Q: What is the target, and where is its site?

A: It is protein S100 from Passeriformes, the perching birds, possibly a single domain of it. The site is mostly helical, with nonpolar side chains flanked by charged ones.

Q: We start from the target and a 77-residue minibinder.

Target: MPTETERCIESLLAVFQRYAGREGSSVTLSKREFRAFMDTELAAFTKNQKDPGVVDRMMKKLDMNSDGQLDFQEFLNLIGGIAVACHDSLILKSPNP

Starting binder: SLSEKELGGYLRRMLRIIRSALQSPEIANSIFFLIFGDDEEEGEKKKKKKRKALEMIADFLMKNHPDAEEIFSKLFQ

Predicted structure:
Amino acid sequence: MPTETERCIESLLAVFQRYAGREGSSVTLSKREFRAFMDTELAAFTKNQKDPGVVDRMMKKLDMNSDGQLDFQEFLNLIGGIAVACHDSLILKSPNP
Amino acid sequence: SLSEKELGGYLRRMLRIIRSALQSPEIANSIFFLIFGDDEEEGEKKKKKKRKALEMIADFLMKNHPDAEEIFSKLFQ
């Protein structure tokens, strides 16, 4: 029986694999696959951005080895970045918990 | 320290808060700026935009998710 933590990890991996499995390598996201992920799962990030190069800029920022692909670690860095932004905002309001 | 059961519970609660924040276009844009907004601006204008984004997110979280500080603190210790 999976623990709640294991279910969270499985869900993140399942989402990654859903998009990475469409073309090329099943262990990395192409630019096209990443765009599909953003438009479907995180549409709020891209919908209000009227820059047609927004996905390219996001890929460039996330793609640590500059190979034009995102591995699972780089995908998790995006998810973690959202969490860090929220945490940083709370630190600003509460200097010492 | 957190047990595995406690960790999973805090993770689920944090993800629900993040989901709520991302459903607000204004808050989602603030988060986007903090992650991806560094390329074009430097200096005092960038610092003001960053501070404003942080304040907007904090105000949203404190108003709509009063338990957020505890949840994020437990996970980020």

How is each swap in the binder judged?

A: Each trial is compared with the best design so far. All structures and all gains or losses in binding are computed predictions, unconfirmed by measurement.

Q: What comes of F36D/L61Y?

A: The pair scores far below the starting design. Binder Phe36, in helix 2, lies against target Met58, Lys61, Leu62 and Leu78, while binder Leu61, in helix 3, meets target Cys86 and Leu90. The variant has no reliable placement on the target. A charge in one greasy patch or extra bulk in the other could be responsible.

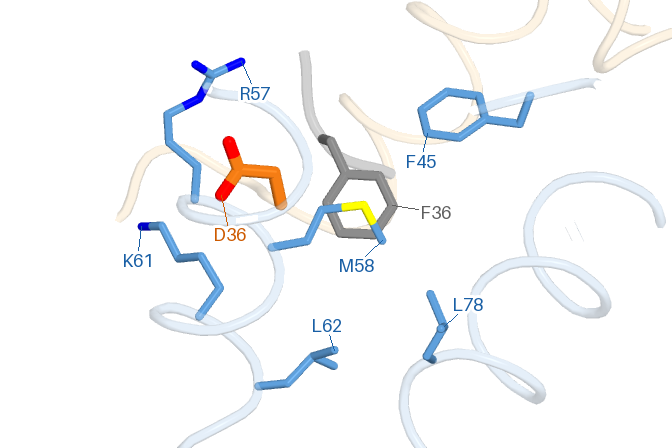
F36D near target Met58, Lys61, Leu62 and Leu78, with the old side chain gray, the new one orange and target residues blue. Dashes in these pictures mark polar contacts in a single prediction; only those that persist from model to model count as bonds in the text.

Q: And L54K?

A: It scores about level and is not kept. In binder helix 3, lysine retains leucine's contacts with target Ser89 and Leu92 but loses Asp88. Its long carbon stem probably substitutes adequately.

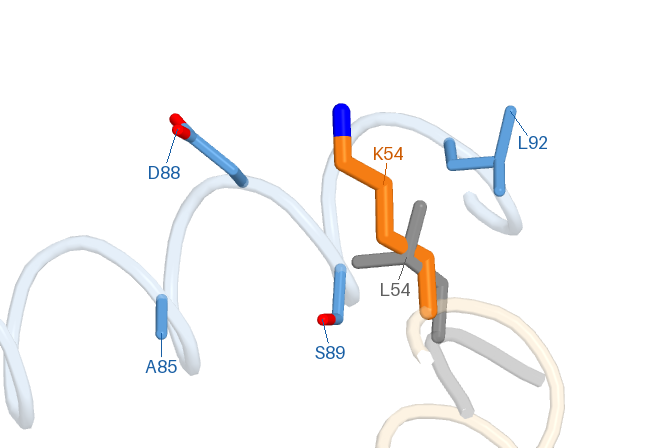
L54K beside target Asp88, Ser89 and Leu92.

Q: What does N29M do?

A: It scores above the start and becomes the best design so far. This helix 2 position trades a hydrogen bond to target Gln49 for contact with target Phe45, whose ring plausibly suits a flexible nonpolar partner. Other contacts shift too: binder Leu22 moves from target Phe45 to Leu42 and Ile82, binder Leu15 gains target Cys8, and binder Phe32 leaves target Gln49 and Val54.

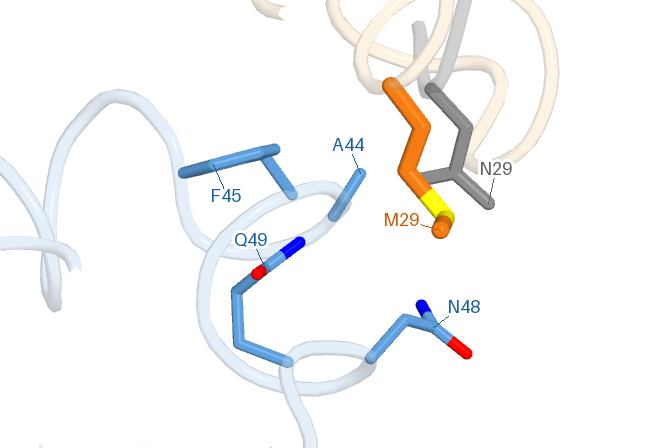
N29M with target Phe45 and Gln49.

Q: How does M62I/E69N fare?

A: The score is essentially unchanged, so neither swap is kept. Isoleucine in binder helix 3 rests against target Lys93 as methionine does. In helix 4, Asn69 only grazes target Leu90 and Ser94, losing glutamate's hydrogen bond to Ser94. That bond seems dispensable.

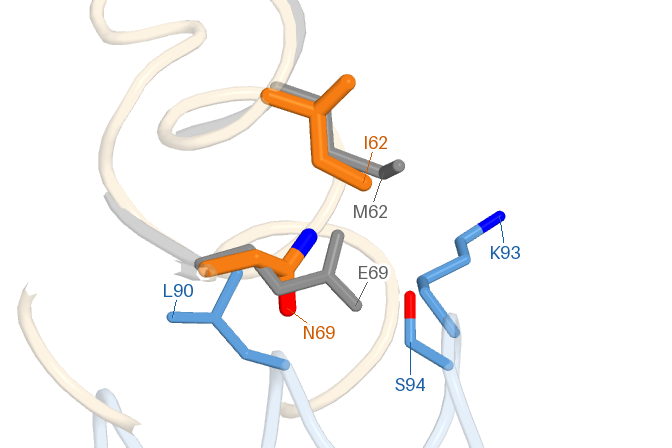
M62I/E69N near target Leu90, Lys93 and Ser94.

Q: What about F36L?

A: It scores far below the best design so far. Leucine still touches target Met58, Lys61 and Leu62, but not Leu78. The pose shifts as well, with binder helix 1 losing contacts to target Thr5, Cys8 and Leu42. Being nonpolar is apparently insufficient here without the ring's reach.

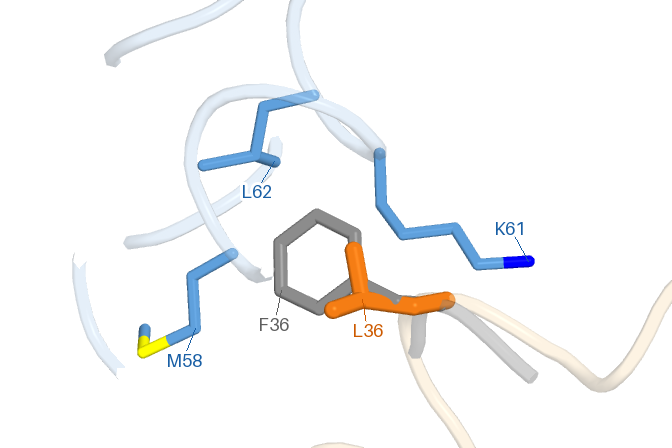
F36L near target Met58, Lys61 and Leu62, with the old binder superimposed on the new pose.

Q: Where does I18M land?

A: Above the best design so far, so it joins N29M. Both side chains at this helix 1 position contact target Ile82 and Ala83, so the contacts leave the gain unexplained. Unbranched methionine may settle more easily onto that nonpolar surface.

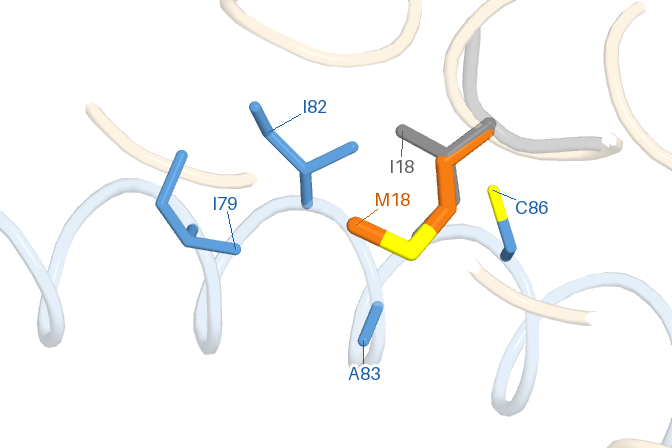
I18M alongside target Ile82 and Ala83.

Q: What happens with F32L?

A: This swap scores below the best design so far. From binder helix 2, Phe32 spans target Leu42, Phe45, Met58, Leu78 and Ile82. Leucine keeps only Phe45 and Met58, probably leaving the hydrophobic pocket underfilled.

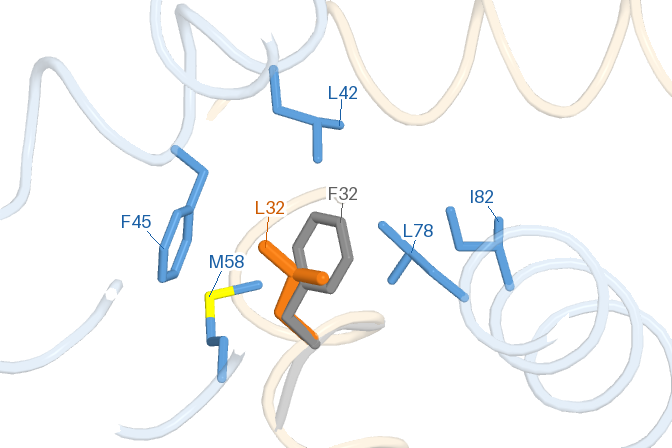
F32L among target Leu42, Phe45, Met58, Leu78 and Ile82.

Q: And F36M?

A: It comes in below the best design so far. Methionine keeps target Met58 but turns toward Val54 and Arg57, giving up Lys61, Leu62 and Leu78. A flexible chain seems unable to fill the space as the flat ring does.

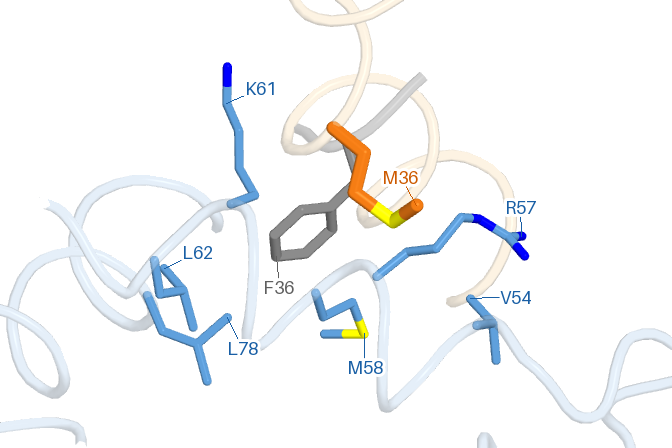
F36M with target Val54, Arg57, Met58, Lys61, Leu62 and Leu78.

Q: How does M29Y/A58E score?

A: Below the best design so far. Binder Tyr29 only brushes target Phe45 and Gln49, where methionine sits against Phe45. In binder helix 3, Glu58 keeps alanine's contact with target Ser89 but loses Lys93, despite the opposite charges. Either loss could account for the drop.

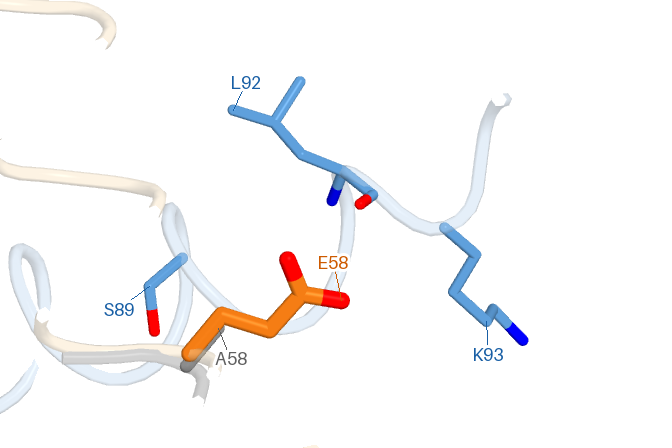
A58E near target Ser89 and Lys93.

Q: What is the result of G8F/L11A?

A: Together they score far below the best design so far. In binder helix 1, Phe8 contacts target Glu4, Thr5 and Cys8, replacing glycine's backbone hydrogen bond to Thr5. Binder Ala11 loses leucine's hold on target Cys8, and binder Leu15 loses it too. The ring may crowd a close approach, or alanine may leave a gap; the trial cannot separate them.

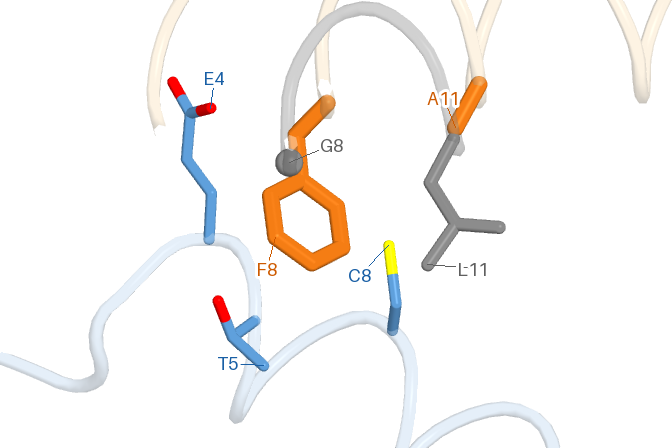
G8F/L11A facing target Glu4, Thr5 and Cys8.

Q: What does I35T bring?

A: A score below the best design so far. Binder Ile35, in helix 2, covers target Gly81 and Ile82. Threonine stays on Gly81 and hydrogen-bonds to its backbone, but loses Ile82. The polar bond apparently does not repay the lost nonpolar contact.

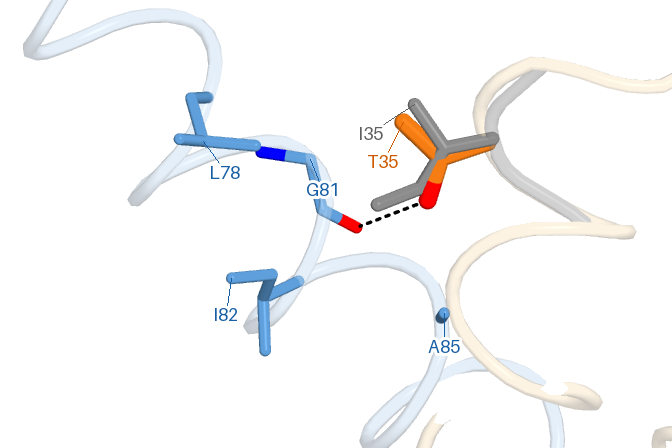
I35T beside target Gly81 and Ile82.

Q: How about F36R?

A: It falls below the best design so far. Arginine gives up the ring's contacts and puts positive charge near target Arg57, which likely repels it. Binder Phe32 also loses target Ile82, and binder Asp39 its salt bridge to target Lys61. The contacts do not explain why leucine here costs more than arginine.

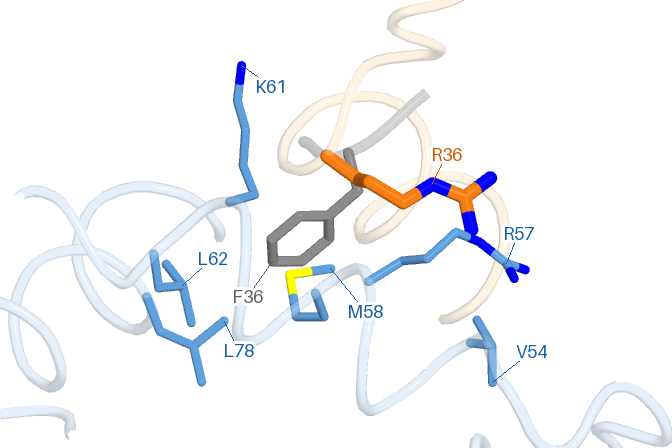
F36R near target Arg57, Met58, Lys61, Leu62 and Leu78.

Q: What follows from M14F/F76S?

A: That design scores far below the best so far. In binder helix 1, Phe14 keeps target Ala83 and adds Ile79, but binder Met18 loses Ala83. In helix 4, binder Phe76 covers target Ala83, Val84 and His87, whereas serine scarcely reaches His87. Losing that ring is a plausible cause, though crowding by binder Phe14 could contribute.

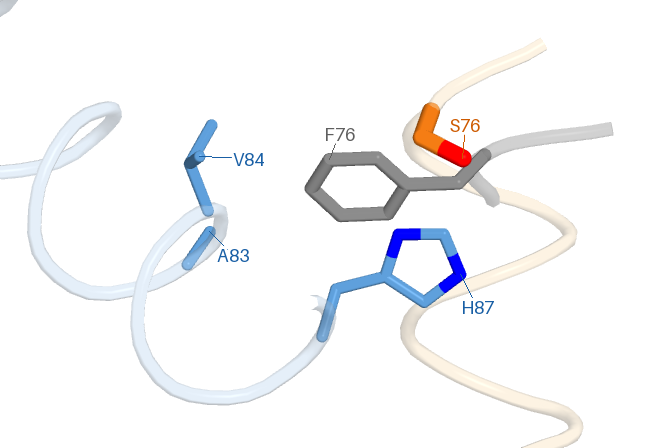
F76S with target Ala83, Val84 and His87.

Q: And M62T?

A: It scores on a par with the best design so far and is not adopted. Threonine touches target Lys93, as methionine and isoleucine do, suggesting a tolerant position.

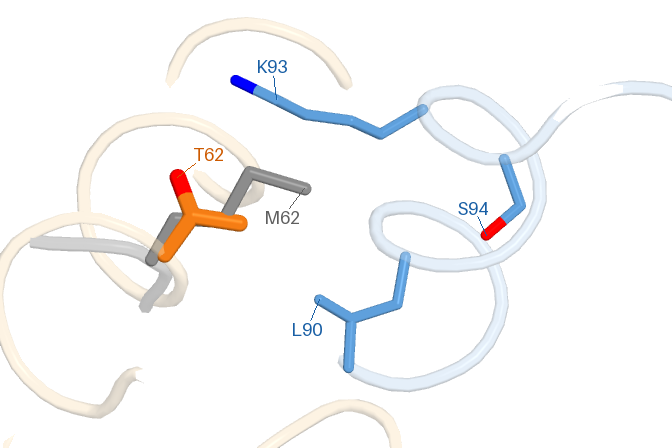
M62T near target Leu90, Lys93 and Ser94.

Q: How does I35Y turn out?

A: It scores below the best design so far. Tyrosine keeps target Gly81 and adds backbone-involving hydrogen bonds with target Lys61 and Asn77. Like threonine, however, it loses target Ile82, and binder Met29 also slips off target Phe45. Again, nonpolar fit seems to outweigh added hydrogen bonds.

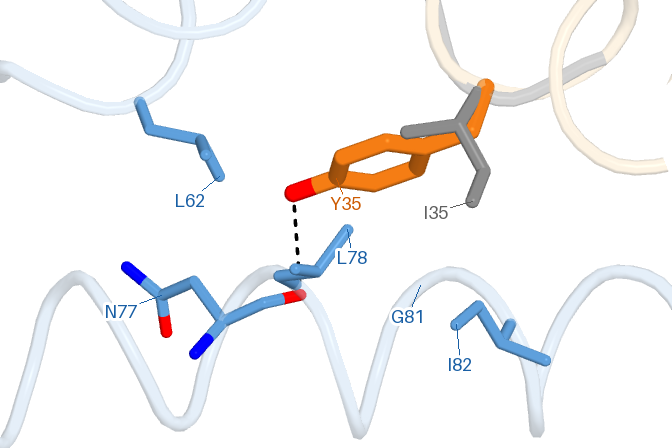
I35Y near target Asn77, Gly81 and Ile82.

Q: What about G37A/L54K?

A: The pair scores above the best design so far, and both swaps are kept. Binder Ala37, in the loop after helix 2, only skims target Lys61, like glycine. Binder Lys54 again keeps target Ser89 and Leu92 without Asp88, and binder Asp39 loses its salt bridge to target Lys61. These contacts do not explain the gain. L54K alone was neutral in an earlier design, so alanine may help by stiffening the loop, but G37A is never tested alone.

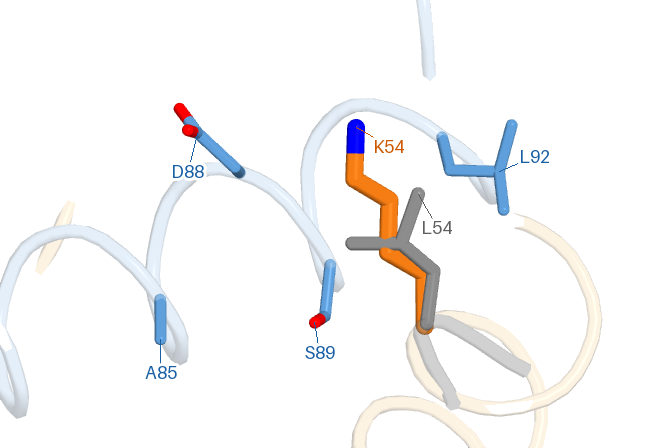
L54K with target Ala85, Asp88, Ser89 and Leu92.

Q: What does S73G do?

A: It scores about the same and is not kept. Neither serine nor glycine at this position in binder helix 4 makes lasting contact with the target, which fits the lack of change.

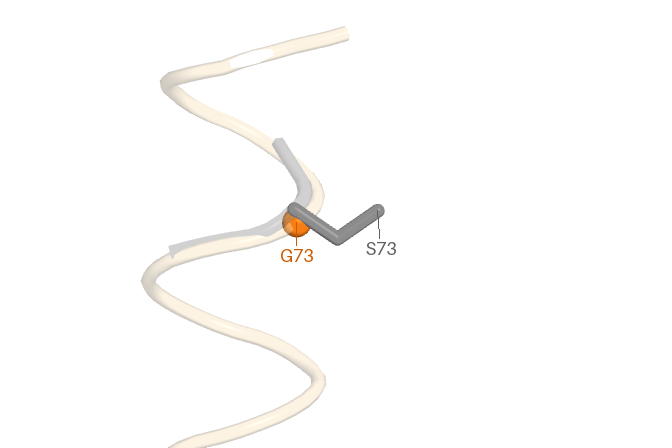
S73G, with no target residue near enough to be drawn.

Q: Which design is best overall?

A: The one carrying I18M/N29M/G37A/L54K. It scores far above the start, and its interface is confidently predicted.

Final binder: SLSEKELGGYLRRMLRIMRSALQSPEIAMSIFFLIFADDEEEGEKKKKKKRKAKEMIADFLMKNHPDAEEIFSKLFQ

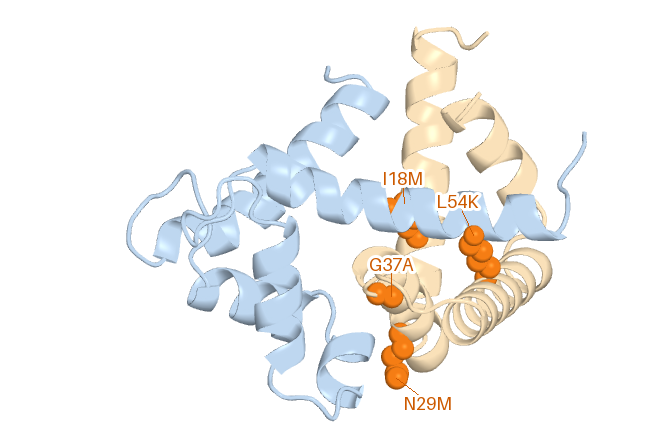
The final complex, with the target pale blue, the binder pale orange and side chains that differ from the start as orange spheres.

Q: What does this target want from a binder?

A: The predictions favor nonpolar side chains that fit closely. Binder helix 2 supplies the clearest cases: Phe32 in the pocket around target Leu42, Phe45 and Ile82, Phe36 reaching target Leu62 and Leu78, and Ile35 over target Gly81 and Ile82. Flexible methionines are favored at binder position 29, against target Phe45, and position 18, against target Ile82 and Ala83.

Paired swaps suggest, less firmly, keeping binder Gly8 and Leu11 near target Thr5 and Cys8, binder Leu61 against target Cys86 and Leu90, and binder Phe76 over target Val84 and His87. Binder Ala37 with Lys54 is favored as a pair, while binder positions 62, 69 and 73 tolerate the changes tried.

The predictions argue against replacing the binder's rings at 32 and 36 with aliphatic chains, putting charge at 36, or trading binder Ile35's nonpolar contact for hydrogen bonds.